Researcher: How does a minibinder grip an exposed strand edge surrounded by charged side chains and loops, where water competes for every hydrogen bond? That is the problem at this site on a flowering-plant glutathione S-transferase.

The target is: MSEDELRLLDFWASPFCMRVKIALAEKGVAYESHEEDLFGGKSDLLLKSNPIYEKVPVLLDNGKPIVESNNIVYYIDDKHPSPNPLLPSCAYARSRARFWADFIDKKVFEAGMGIWRSKGDELEVAKNDFIGILKKLEGAMGDKDYFGGDNFGYVDVIAIAMTSWFHAYEVFGGFKVEQLCPKFGCWMKRCLKRESVSSVLPDPEKVYQCVVMLRKMHGIE

The starting binder is: GEEEMYRLQVKVVTLVRNERGELVIERYTKVYPINTDGKSDEEVLREMERLAEGVLEKYSRVGEILKFEVEARKYKWERRRRRR

Backbone model:
Amino acid sequence: MSEDELRLLDFWASPFCMRVKIALAEKGVAYESHEEDLFGGKSDLLLKSNPIYEKVPVLLDNGKPIVESNNIVYYIDDKHPSPNPLLPSCAYARSRARFWADFIDKKVFEAGMGIWRSKGDELEVAKNDFIGILKKLEGAMGDKDYFGGDNFGYVDVIAIAMTSWFHAYEVFGGFKVEQLCPKFGCWMKRCLKRESVSSVLPDPEKVYQCVVMLRKMHGIE
Amino acid sequence: GEEEMYRLQVKVVTLVRNERGELVIERYTKVYPINTDGKSDEEVLREMERLAEGVLEKYSRVGEILKFEVEARKYKWERRRRRR
């Protein structure tokens, strides 16, 4: 078998790994996923390929490592410019896309951690922060079908992967995203109609059970 | 959508020795998007069989195959569209 292939050092529950898989699927690109056992110890290949952060995802393009999920998606889009470009061609539009991707990485991830790692009053604060963040994203999307406008784009890839944990947040926080943020809910359903998304995002119940285990590990229960 | 595709997934679980000589279980999934344009059903099936056989051969040389699973799903590959 040829060694001219893309290999992804992967973890099934990582939204950051899901971003890469969705991008590859949008481009119609073949790849190999190698599942890392992050709870049992990081592989030698992972440590060699990403010695700075020692984290997945790592994309190996003919053995050359590309790291950090947003950077990896950018690399995939640059290497495979058509069909279905993820980033817009206009400099200003690209700048706005990178702004929102950064916002998602910092705000959605942190607020989500606040929900599953907290109890009582702290959980209520984290829930309100999370909903506020989603409302800002609704505002950014406006009347468009996607954050990318008429087309599923870079910001949509970054954001939809993060929704893989939302069922868990809804259970712990006692709320429904579709009820509180209906435009965001419609957008999630729209994205899930894409095979690139539906084939990559795991069963929400499996993610929930993973989060239950993580809560036990942190003593939250 | 514009094009009819198959997503071929070949899942392999192997028992192998790592660099330290320890027996470990490794989990791989090979993902092949297959365009059906200009191909008969027979040609598409043969392509999928060749790809799956290639994966089996590759990992049989690496270690003991504990699990080998092949799945193909048909889908339409959508292009950019105007907002409704």

Modeller: The structures, and every gain, loss or tie, are computed estimates rather than measurements. Each candidate makes swaps in the template, the best binder so far, and is compared with it.

Researcher: Does p.Gly1Ser + p.Lys30Ala + p.Arg80Tyr improve recognition of the target?

Modeller: Yes, predicted recognition improves, and this becomes the template. Binder Tyr80 keeps arginine's contacts with target Pro85 and Asn151, and adds packing and a backbone hydrogen bond with target Asn84. Binder Ala30 only grazes target Glu32, where lysine rested, and position 1 stays out of contact. The closer loop fit may help, but no swap is isolated.

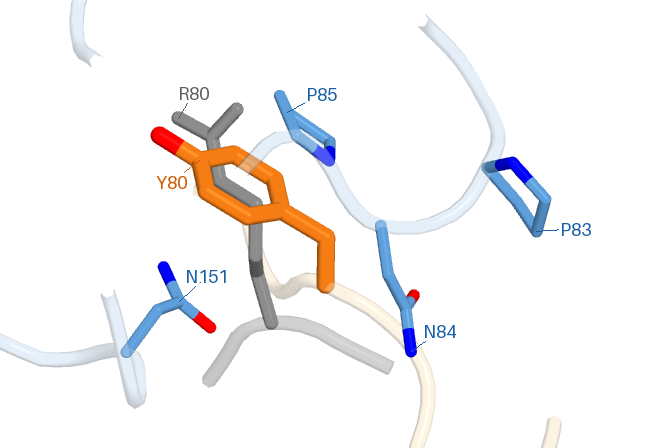
The p.Arg80Tyr swap, old side chain gray and new orange, with target Asn84, Pro85 and Asn151 in blue. These views use one predicted model apiece and draw its polar contacts as dashes; the text follows the consensus of the predictions, so the two can differ.

Researcher: How does p.Glu19Ile + p.Arg20Glu + p.Glu78Met alter recognition?

Modeller: Predicted recognition is essentially unchanged, so the template stays. Binder positions 20 and 78 lose salt bridges to target Asp44 and Arg194, respectively, while binder Ile19 removes a like charge near that aspartate. The effects may cancel, or each may be small.

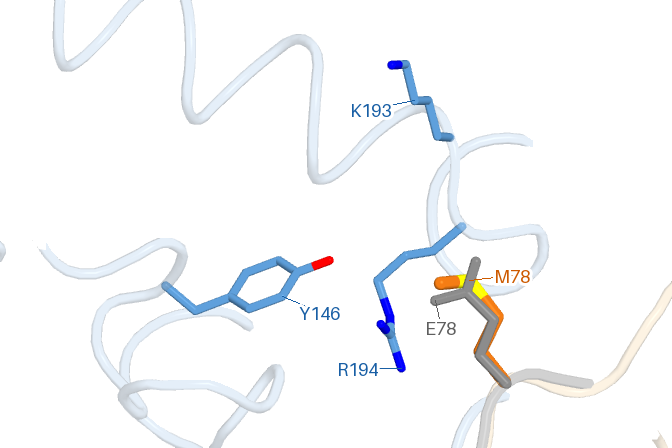
The p.Glu78Met swap, with target Tyr146, Lys193 and Arg194.

Researcher: Which way does p.Glu19Gln + p.Glu26Ile + p.Arg81Tyr shift affinity?

Modeller: Neither way; predicted affinity holds. Binder Gln19 still meets target Asp44, and binder Ile26 replaces a hydrogen bond to target His34 with packing. Binder Tyr81 trades hydrogen bonds with target Asp150 and Asn151 for contact with target Pro83.

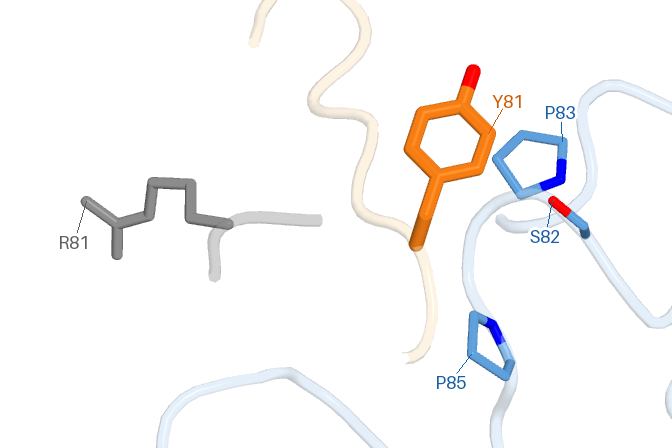
The p.Arg81Tyr swap, old binder overlaid on the new pose, with target Ser82, Pro83 and Pro85.

Researcher: Is p.Tyr59His + p.Trp77His + p.Arg79Val harmful or helpful?

Modeller: Helpful, the predictions suggest, and it becomes the template. The smaller binder His59 and His77 shed some packing but keep their respective hydrogen bonds to target Glu32 and the backbone of target Glu26. Binder Val79 settles against target Pro83, where arginine only brushed nearby residues. That nonpolar pairing is plausibly useful, though the swaps share the credit.

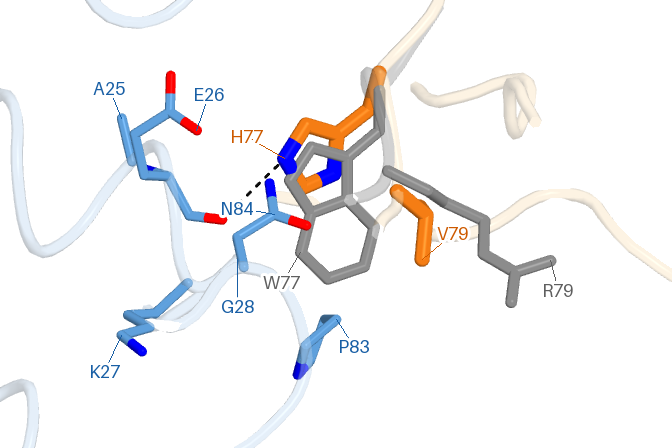
The p.Trp77His + p.Arg79Val swaps, with target Glu26, Lys27 and Pro83.

Researcher: Does p.Arg17Pro + p.Arg73Lys + p.Arg81Gly improve recognition?

Modeller: No, modelled recognition is about the same. Binder positions 17 and 73 make no lasting target contact before or after. Binder Gly81 gives up a seemingly dispensable hydrogen bond to target Ser82.

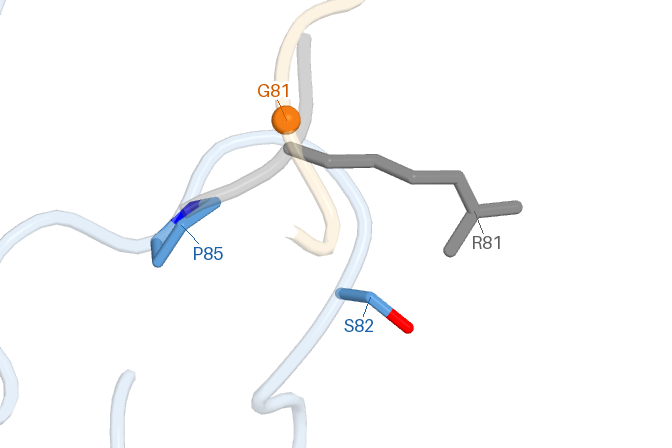
The p.Arg81Gly swap, with target Ser82 and Pro85.

Researcher: What does p.Val16Met + p.Glu78Lys + p.Tyr80Arg do to recognition?

Modeller: Predicted recognition hardly changes. Binder Met16 is off the interface, and binder Lys78 loses the bridge to target Arg194. Binder positions 78 and 80 still bond to target Asn84 through their backbones, which may explain the tolerance. Restoring arginine here also cautions against crediting tyrosine alone for the earlier gain.

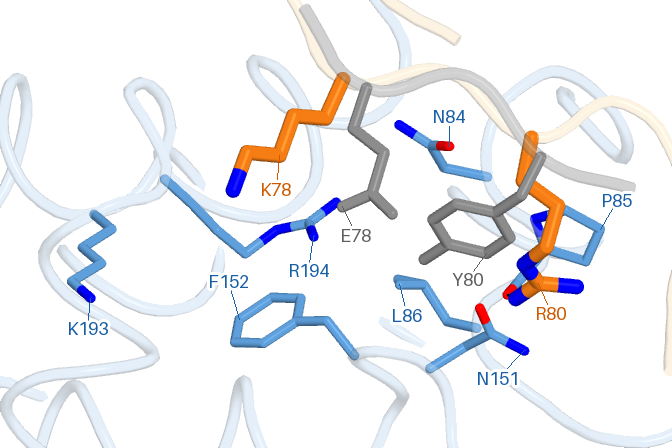
The p.Glu78Lys + p.Tyr80Arg swaps, with target Asn84, Asn151 and Arg194.

Researcher: Predict how p.Glu19Leu + p.Val31Leu + p.Pro33Leu shifts affinity.

Modeller: Downward; predicted affinity drops sharply. Binder Pro33, on the pairing strand, lies against target Gly28, Val29 and Ala30, whereas leucine meets target Ala25 and Gly28. Binder Arg7 also loses its salt bridge to target Glu195. Binder Leu31 retains valine's contacts and binder Leu19 still meets target Asp44, so suspicion falls on losing proline's compact ring.

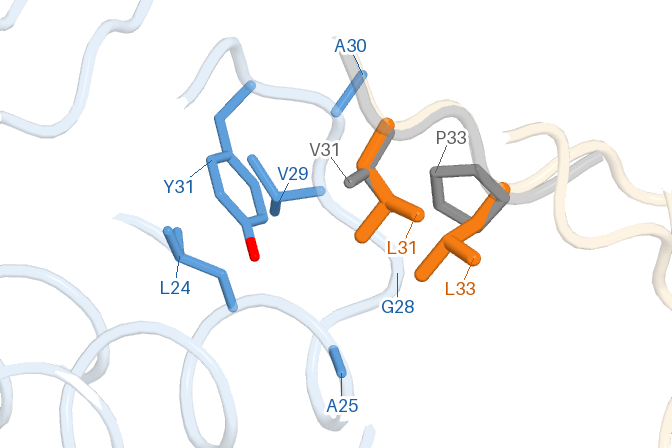
The p.Val31Leu + p.Pro33Leu swaps, with target Ala25, Gly28 and Tyr31.

Researcher: Is p.Pro33Ser + p.His59Arg + p.Tyr75Asn favourable or unfavourable for binding?

Modeller: Strongly unfavourable, as modelled. Binder Ser33 retains only target Gly28, binder Arg59 loses the hydrogen bond to target Glu32, and binder Asn75 exchanges packing against target Glu195 for a backbone hydrogen bond. The binder shifts and its Arg7 bridge breaks. Any of these swaps could contribute.

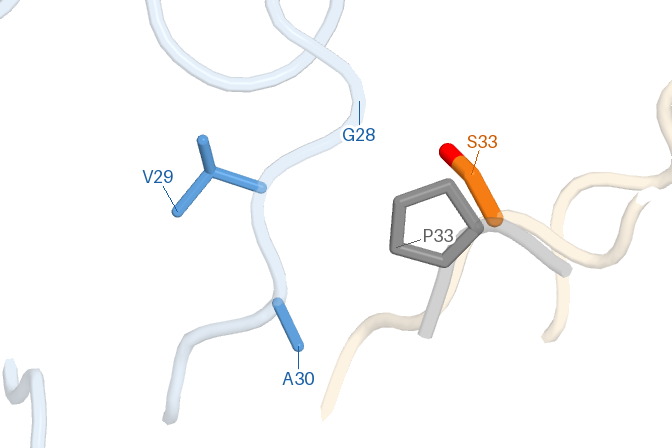
The p.Pro33Ser swap, with target Gly28, Val29 and Ala30.

Researcher: Does p.Glu78Lys + p.Arg81Lys + p.Arg82Trp confer better recognition?

Modeller: No, predicted recognition stays level. Binder Lys78 and Lys81 lose links to target Arg194 and Ser82, respectively. Binder Trp82 stays against target Pro85 but trades target Leu87 and Ser89 for Leu86 and Asn151. The binder's tail appears to have several comparable arrangements.

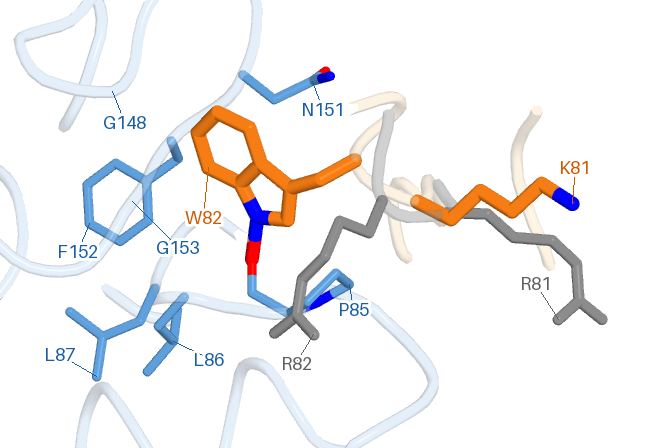
The p.Arg81Lys + p.Arg82Trp swaps, with target Pro85, Leu86 and Asn151.

Researcher: How does p.Glu26Lys + p.His77Asn + p.Arg81Asn affect recognition?

Modeller: Computed recognition is much the same. Binder position 26 only skims the target either way. Binder Asn77 lets go of target Glu26, and binder Asn81 loses the hydrogen bond to target Ser82, so neither link looks essential.

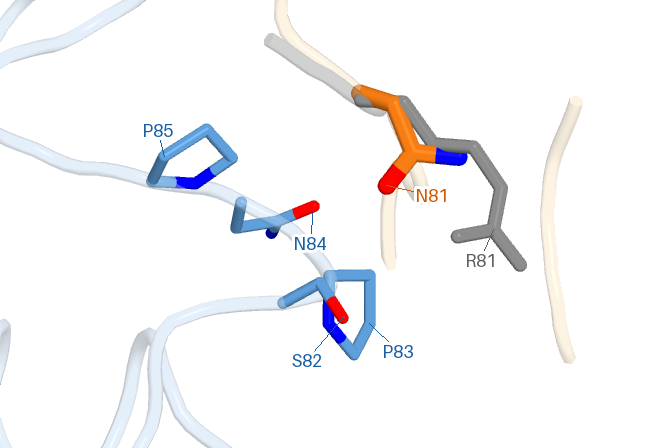
The p.Arg81Asn swap, with target Ser82 through Pro85.

Researcher: In which direction does p.Tyr28Glu + p.Lys58Met + p.Arg84Leu move affinity?

Modeller: Steeply downward, in the prediction. This candidate cannot be placed reliably, so its contacts are unknown. In the template, binder Tyr28 rests on target Glu32 and His34, binder Lys58 pairs with that glutamate from the helix, and binder Arg84 has no stable partner. Removing a positive charge and adding a negative one plausibly clashes with this acidic patch.

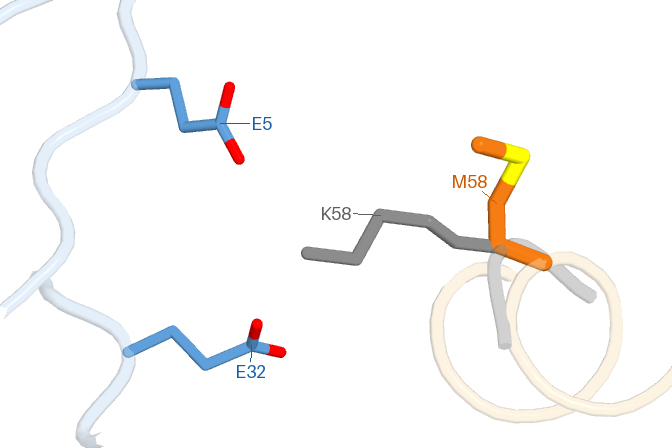
The p.Lys58Met swap, overlaid on the template's pose, with target Glu5 and Glu32.

Researcher: Does p.Glu26Tyr + p.Lys58Asn + p.Tyr75Arg help or harm?

Modeller: It is predicted to harm greatly, again leaving the placement uncertain. Binder Glu26 had little contact to lose, but binder Asn58 cannot form the salt bridge with target Glu32, and the ring that lay against target Glu195 is gone. Losing lysine is a recurring suspect, though never isolated.

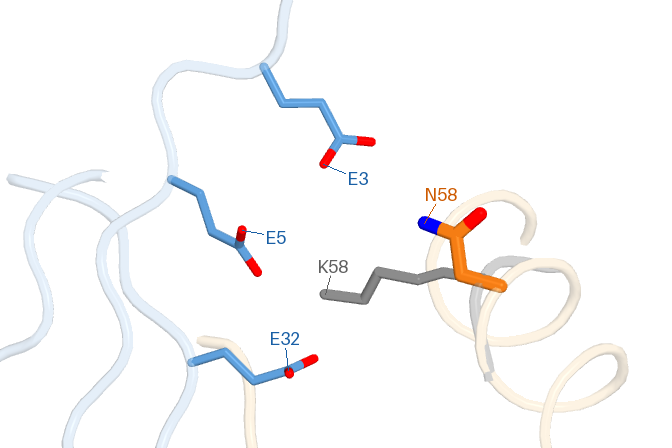
The p.Lys58Asn swap, overlaid on the template's pose, with target Glu3, Glu5 and Glu32.

Researcher: State whether p.Glu19Ile + p.Tyr28Phe + p.Arg81Glu favours or disfavours binding.

Modeller: Neither; it is predicted to be neutral. Binder Phe28 still covers target Glu32 and His34, suggesting that the ring suffices without the hydroxyl. Binder Ile19 stays against target Asp44, while binder Glu81 drops the hydrogen bond to target Ser82.

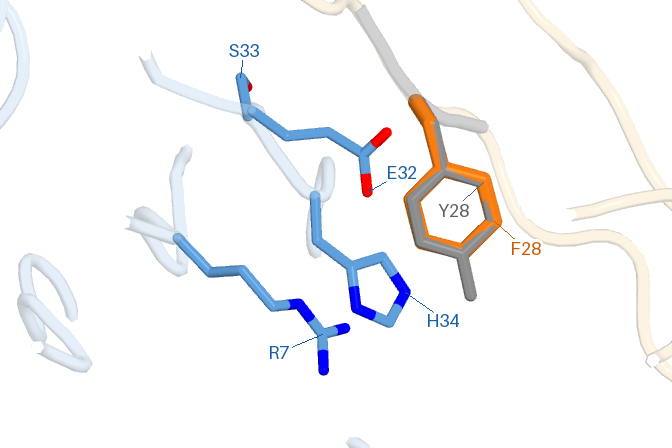
The p.Tyr28Phe swap, with target Glu32, Ser33 and His34.

Researcher: Does p.Glu26Asp + p.Pro33Gln + p.Glu78Ala improve recognition?

Modeller: No, predicted recognition worsens markedly. Binder Asp26 gains a hydrogen bond to target His34, and binder Ala78 loses the bridge to target Arg194, a loss tolerated before. Binder Gln33 bonds to the backbone of target Val29 but gives up packing there and at target Ala30, and binder Arg7 again loses its bridge. A polar bond seems a poor substitute for proline's fit.

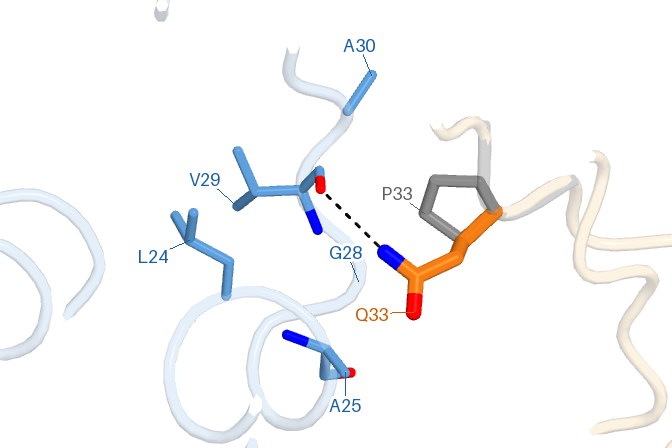
The p.Pro33Gln swap, with target Gly28, Val29 and Ala30.

Researcher: How does p.Arg7Phe + p.Ala30Lys + p.His77Arg change recognition?

Modeller: Modelled recognition becomes far worse. Binder Phe7 meets target Ala25, abandoning arginine's bridge to target Glu195 and contact with target Ser199. Binder Lys30 lies against target Tyr31 and Glu32, and binder Arg77 bonds to the target backbone at Lys27 instead of Glu26. The lost charge pair is a plausible cause, but the other swaps may contribute.

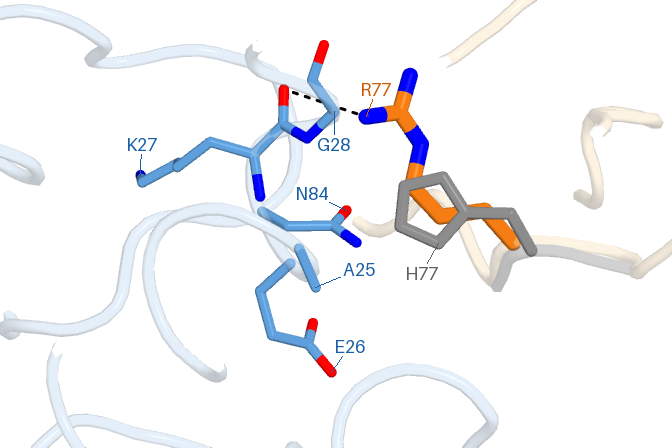
The p.His77Arg swap, with target Glu26, Lys27 and Gly28.

Researcher: Which design is best overall?

Modeller: The predictions favour the template carrying p.Gly1Ser + p.Lys30Ala + p.Arg80Tyr and p.Tyr59His + p.Trp77His + p.Arg79Val, whose interface is modelled with confidence.

Its sequence is: SEEEMYRLQVKVVTLVRNERGELVIERYTAVYPINTDGKSDEEVLREMERLAEGVLEKHSRVGEILKFEVEARKYKHEVYRRRR

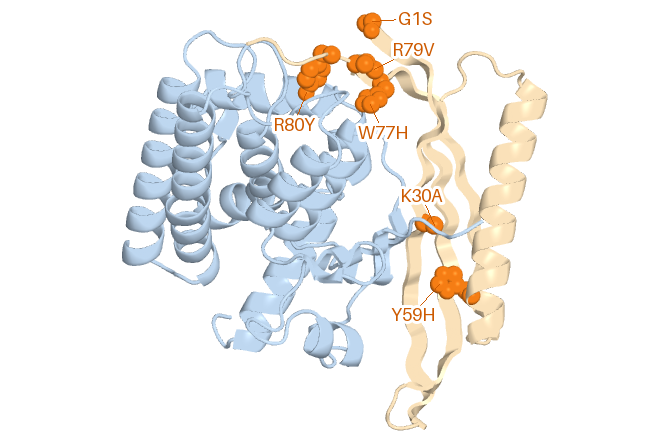
The whole final complex, target pale blue and binder pale orange, with side chains that differ from the start as orange spheres.

Researcher: What does this target want from a binder?

Modeller: The predictions favour a paired strand, with binder Arg27, Thr29 and Val31 bonding backbone to backbone with target Glu35, Ser33 and Tyr31. Around it, they favour compact binder Pro33 against the target loop, positive binder Arg7 and Lys58 facing target Glu195 and Glu32, and probably aromatic rings at binder positions 28 and 75. The best design also has hydrogen-bonding histidines at binder positions 59 and 77, and valine against target Pro83.

Binder positions 19, 26, 78 and 80 to 82 tolerate varied side chains. Avoid replacing the proline, removing either positive anchor, or putting an acid beside target Glu32. Because the swaps always come in groups, each of these preferences remains an inference.